Nanobody substitutions against an AsnC-type helix-turn-helix protein

The target is an HTH AsnC-type domain-containing protein, and the sequence used may represent just one of its domains.

Target sequence: MGLSEAAVRQRVQKLLDQGVMQIVAVTDPLTVGFRRQAMVGINVEGDLDPVADALTAMAECEYVVMTAGSFDLMVEIVCEDDDHLLDVINKRIRTLPGVRSTESFVYLKLKKQTYMWGTR

Starting nanobody (VHH) sequence: QVQLVESGGGLVQAGGSLRLSCAASGFTSPIDVMAWYRQAPGKEREWVAAIFTSGGTIKYADSVKGRFTISRDNAKNTVYLQMNSLKPEDTAVYYCYVLSDGIYWGQGTQVTVSA

Numbering is sequential along each chain and follows no antibody scheme. The site on the target spans helical residues Pro50, Val51, Ala54, Ala57, Lys91 and Arg92, strand residue Val44, and loop residues Glu45 to Asp47, Met58 and Thr95 to Gly98. All structures and binding effects described here are computed, and none is measured. Each round tests a substitution in the parent, the best design up to that point.

Round 1. D32L, in CDR1, gives a predicted gain. The binder's Asp32 only grazes target Ala57, whereas leucine packs against it. An alanine methyl group offers a carboxylate no polar partner, so a hydrophobic neighbor probably suits it better. Leu32 is carried forward.

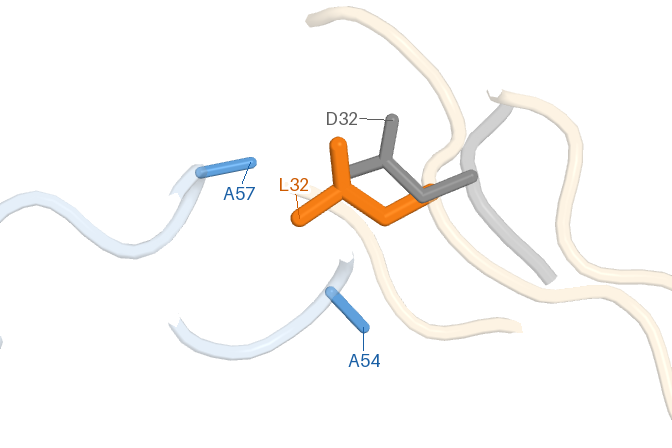
D32L beside target Ala54 and Ala57, with the old side chain in gray, the new one in orange and target residues in blue. Throughout, dashed lines are the polar contacts of just the one model drawn; only those that persist from model to model count as bonds in the text.

Round 2. I103M, in CDR3, is computed to be unfavorable. The binder's Ile103 rests against target Lys91, Arg92 and Thr95, but methionine reaches only Lys91. Binder Lys59 also loses its packing on target Pro50, as does binder Tyr97 on target Pro97. A flexible, unbranched chain may fit here less well than a branched one. Ile103 stays.

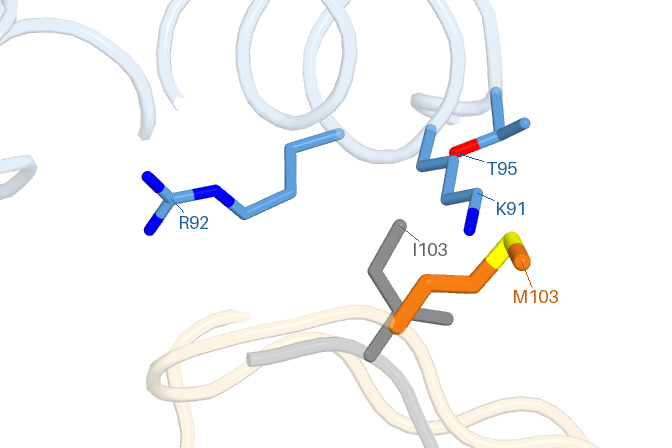
I103M with target Lys91, Arg92 and Thr95.

Round 3. With F52V, in CDR2, the modelled interface deteriorates sharply. The binder's Phe52 covers a nonpolar patch formed by target Pro50, Val51, Ala54 and Pro97, and the valine variant cannot be placed reliably on the target. Valine is probably too small to span the patch. The parent is unchanged.

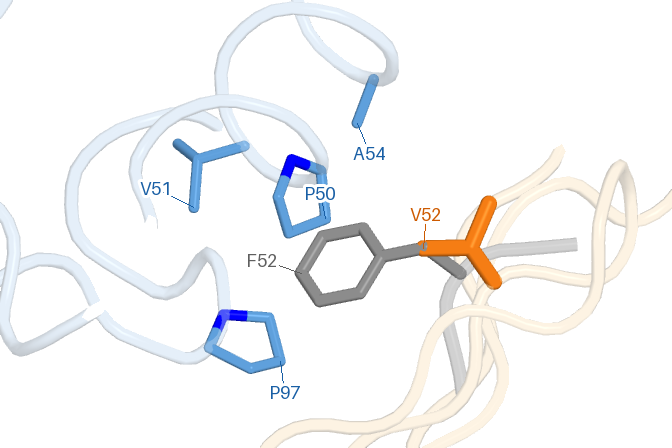
F52V laid onto the parent's pose, with target Pro50, Val51, Ala54 and Pro97.

Round 4. Y97F, in CDR3, produces a large predicted loss. The binder's Tyr97 lies against target Thr95 and Pro97, while the variant has no dependable binding orientation. Only a hydroxyl is removed, which suggests that this group matters, although the parent's packing contacts do not show why. Tyrosine is retained.

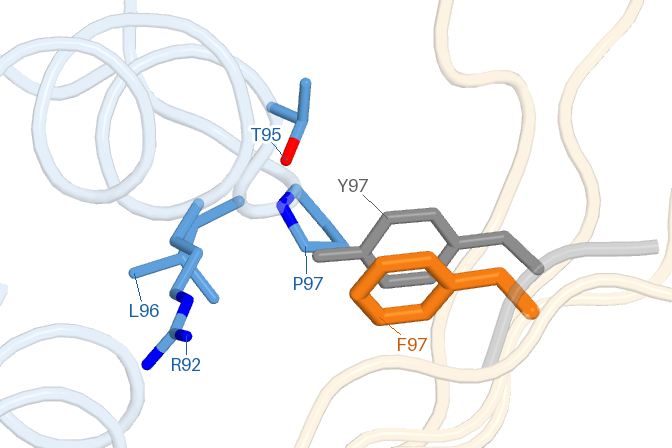
Y97F with target Arg92, Thr95, Leu96 and Pro97.

Round 5. Y97W, at the same binder position, is predicted to be very harmful. Tyrosine's fit against target Thr95 and Pro97 gives way to an uncertain placement of the nanobody. Tryptophan is bulkier and, like phenylalanine, lacks the hydroxyl, so an aromatic ring alone appears insufficient. The substitution is dropped.

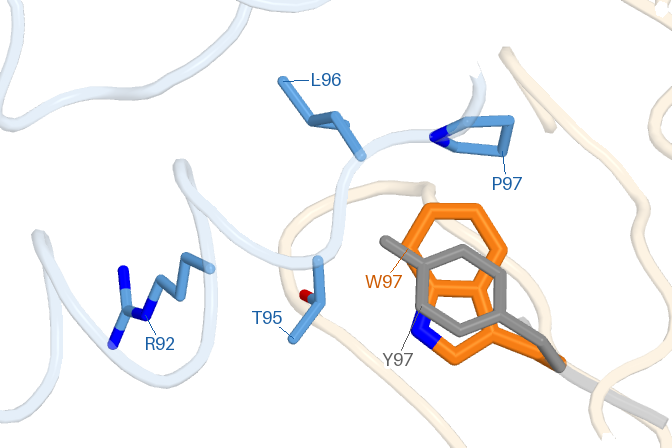
Y97W with target Arg92, Thr95, Leu96 and Pro97.

Round 6. L99N, in CDR3, is predicted to boost binding. The binder's Leu99 packs on target Leu96; asparagine instead hydrogen-bonds to the backbone and side chain of target Arg92, and binder Ser100 gains a backbone hydrogen bond to that arginine. These bonds seem to outweigh the lost packing, which includes binder Tyr37 on target Pro97 and binder Lys59 on target Pro50. Asn99 joins Leu32 in the parent.

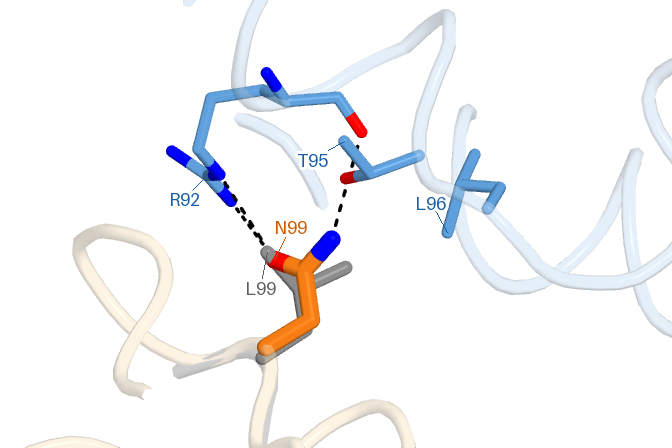
L99N with target Arg92, Thr95 and Leu96.

Round 7. The modelled interface improves with I103V. In this parent the binder's Ile103 packs on target Lys91 and Arg92, and valine does the same, so the contacts do not explain the gain. A shorter side chain that keeps its branching may sit more easily against their aliphatic stems. Val103 is carried forward.

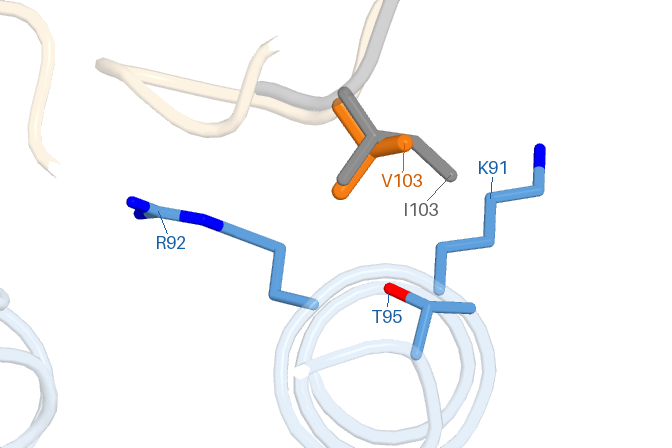
I103V with target Lys91, Arg92 and Thr95.

Round 8. G102K, in CDR3, is predicted to be harmless but of no clear benefit. The binder's Gly102 just brushes target Arg92, and lysine makes only glancing contact with target Asp87 and Arg92, without a salt bridge. Binder Asp101 gains a backbone hydrogen bond to Arg92, while binder Leu32 loses its packing on target Ala57; these changes may offset each other. Glycine remains.

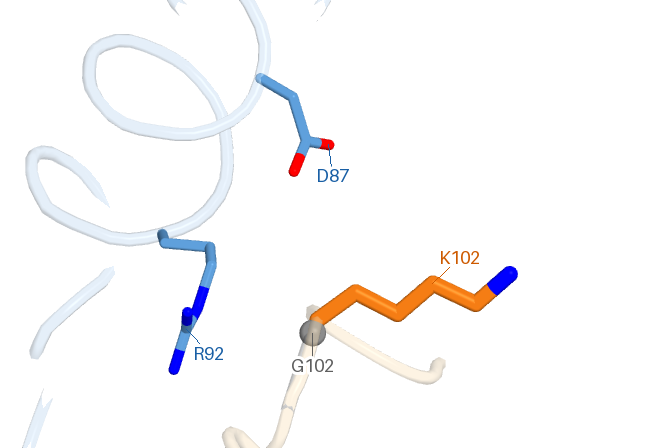
G102K with target Asp87 and Arg92.

Round 9. F52L is computed to be strongly unfavorable. Leucine keeps phenylalanine's contacts with target Pro50, Val51 and Pro97 but misses Ala54. Binder Leu32 moves from target Ala57 to Ala54, and binder Pro30 and Val33 pick up target Ala57 and Leu96, respectively. Meanwhile, binder Tyr37 loses its hydrogen bond to the target Thr95 backbone, and binder Trp47 leaves target Pro97. Together with the valine result, this suggests that the broad ring helps seat the whole interface. Phe52 stays.

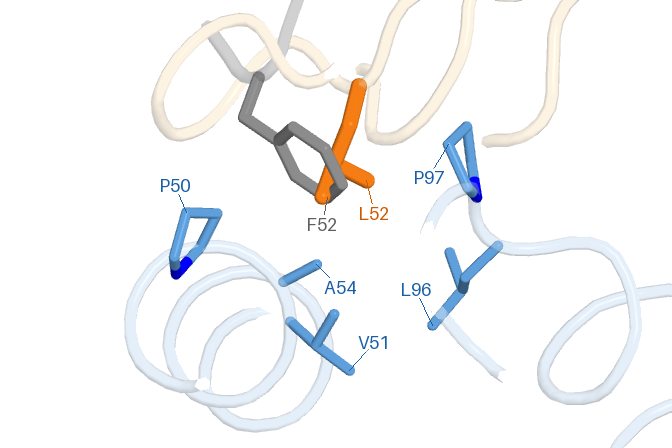
F52L with target Pro50, Val51, Ala54, Leu96 and Pro97.

Round 10. V103E is predicted to diminish binding greatly. Glutamate keeps valine's packing on target Lys91 and hydrogen-bonds to target Thr95, but loses contact with Arg92 and forms no salt bridge. Binder Asn99 gains packing on target Leu96, while binder Asp62 comes near the like-charged target Glu45. Position 103 apparently favors compact nonpolar packing despite its basic neighbors, and valine is kept.

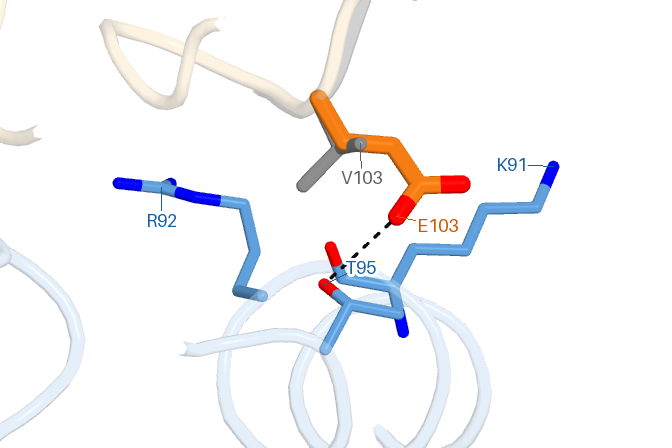
V103E with target Lys91, Arg92 and Thr95.

Round 11. G102L leaves predicted binding essentially unchanged. Like glycine, the binder's leucine only skims target Arg92. With lysine also tolerated, this position probably lies at the rim of the interface, where a side chain adds little. The parent keeps Gly102.

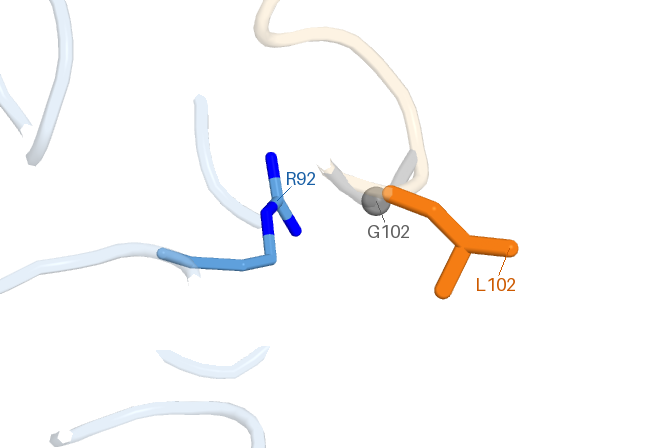
G102L with target Arg92.

Round 12. N99F is computed to be roughly neutral. Phenylalanine trades asparagine's hydrogen bonds to target Arg92 for packing on target Ala54, Met58, Arg92 and Leu96. The backbone hydrogen bond to Arg92 passes from binder Ser100 to Asp101, and binder Val103 loses contact with target Lys91. Broad nonpolar packing seems about as useful here as the polar bonds it replaces. Asn99 is retained.

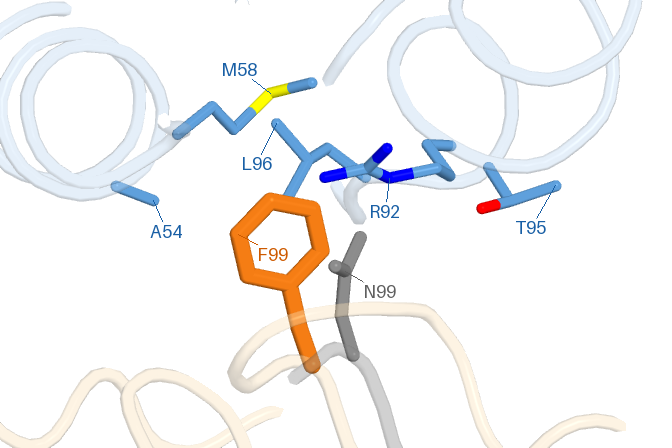
N99F with target Ala54, Met58, Arg92, Thr95 and Leu96.

Round 13. Y97F, now in the parent carrying Asn99 and Val103, gives a large predicted loss. Here the binder's Tyr97 hydrogen-bonds to the backbone and side chain of target Thr95 and packs on Thr95 and Pro97. Phenylalanine keeps only the Thr95 packing, though binder Lys59 regains contact with target Pro50. The hydroxyl probably anchors the ring in place, consistent with rounds 4 and 5. Tyrosine stays.

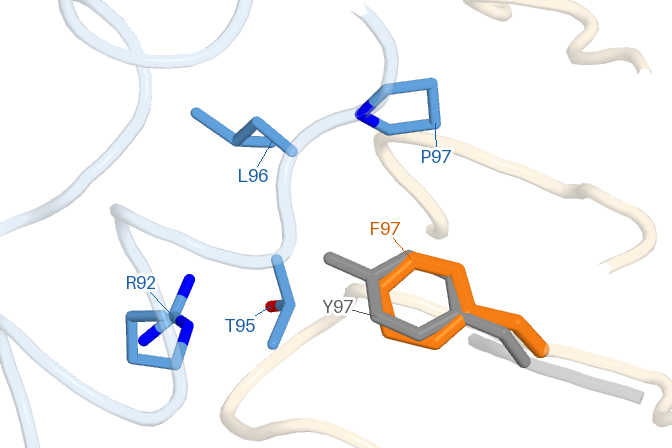
Y97F with target Arg92, Thr95, Leu96 and Pro97.

Round 14. S100H, in CDR3, is predicted to be harmful. Histidine preserves the hydrogen bond from the binder's backbone to target Arg92, and binder Lys59 gains packing on target Pro50. The contacts therefore leave the loss unexplained, although the larger ring may suit the loop less well. Ser100 remains.

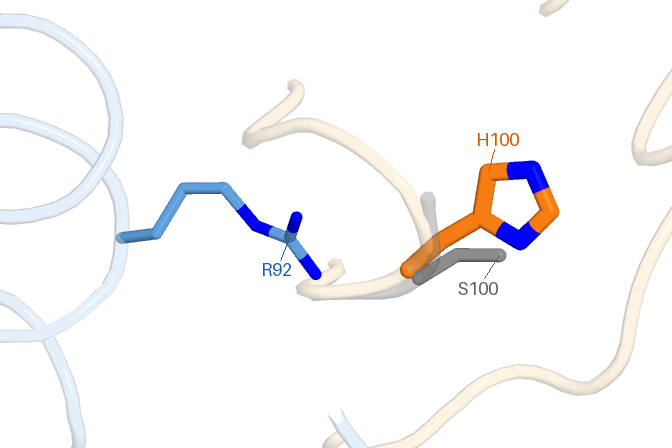
S100H with target Arg92.

Round 15. The modelled interface deteriorates severely with A35Y, in CDR1. The binder's Ala35 is only in faint contact with target Pro97, yet the tyrosine variant has no credible placement on the target. The large ring probably crowds the space that receives the proline, so a light contact need not mean spare room. Alanine is kept.

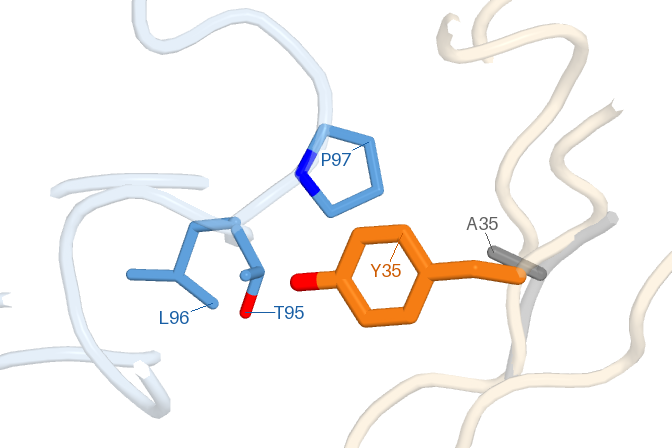
A35Y laid onto the parent's pose, with target Thr95, Leu96 and Pro97.

Round 16. N99E is computed to be highly unfavorable. Glutamate replaces asparagine's hydrogen bonds to target Arg92, including the one to its backbone, with a salt bridge, and binder Tyr37 regains packing on target Pro97. Since uncharged leucine, asparagine and phenylalanine are all tolerated, the cost of partly burying a charge may exceed what the ion pair returns. The parent is unchanged.

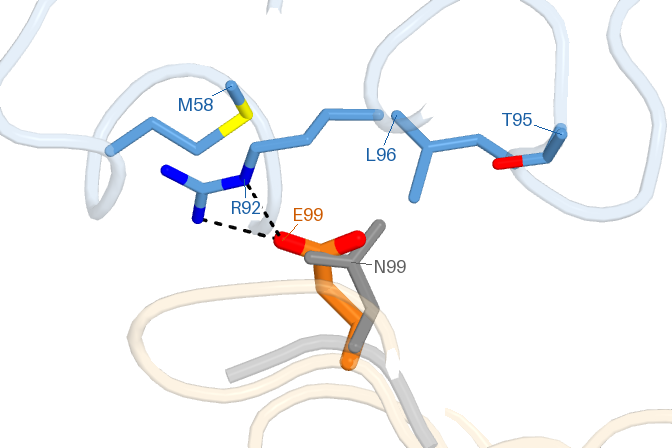
N99E with target Met58, Arg92, Thr95 and Leu96.

Round 17. A50S, in CDR2, brings a large predicted loss. Serine packs on target Pro97 as alanine does, but binder Trp47 loses contact with target Gly98. Binder Asn99 also loses its hydrogen bond to the target Arg92 side chain while gaining packing on target Leu96. An unpaired hydroxyl beside the nonpolar proline may unsettle the fit. Ala50 stays.

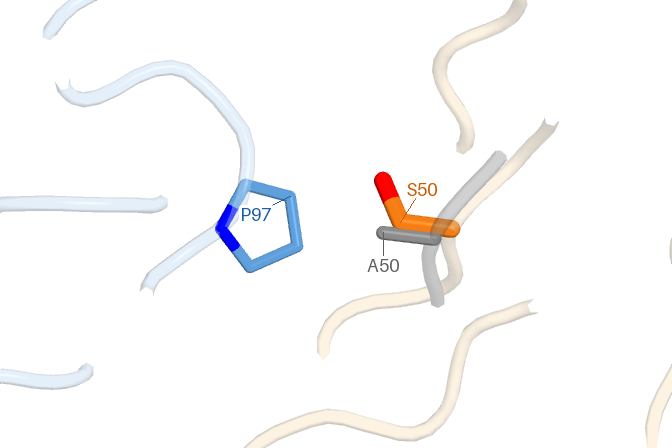
A50S with target Pro97.

The best design overall is that of round 7, carrying D32L, L99N and I103V. It shows a large predicted gain over the starting nanobody, and its modelled interface is of moderate confidence.

Final sequence: QVQLVESGGGLVQAGGSLRLSCAASGFTSPILVMAWYRQAPGKEREWVAAIFTSGGTIKYADSVKGRFTISRDNAKNTVYLQMNSLKPEDTAVYYCYVNSDGVYWGQGTQVTVSA

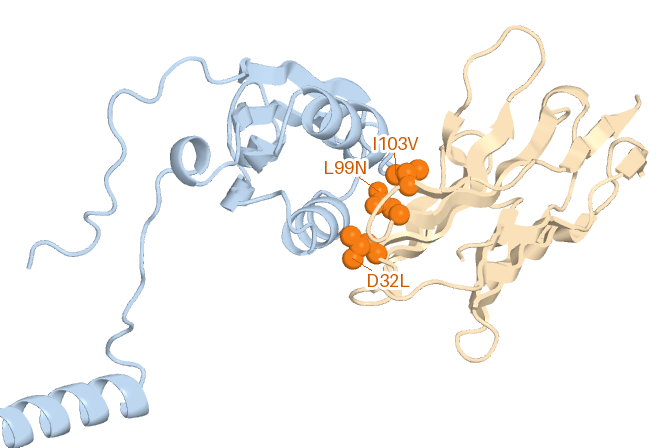
The final complex, with the target in pale blue, the binder in pale orange and side chains that differ from the start as orange spheres.

The predictions favor a binder that closely surrounds target Pro97 and covers the neighboring nonpolar helix face. Binder Phe52 supplies a broad ring across target Pro50, Val51, Ala54 and Pro97, and Tyr97 supplies both a ring and a hydroxyl that bonds to target Thr95. Small nonpolar residues suit binder positions 35 and 50, and leucine at 32 extends the packing to target Ala57. Binder Val33, Tyr37, Trp47, Thr57 and Lys59 add packing or hydrogen bonds but are not varied, so their preferences are untested.

Around target Lys91 and Arg92, the predictions favor uncharged binder residues: asparagine or phenylalanine at 99, serine over histidine at 100, and short, branched valine at 103. Position 102 is permissive. They argue against smaller aliphatic residues at 52, losing the tyrosine at 97, bulk at 35, a hydroxyl at 50, methionine at 103, and glutamate at 99 or 103, however inviting the nearby positive charges look.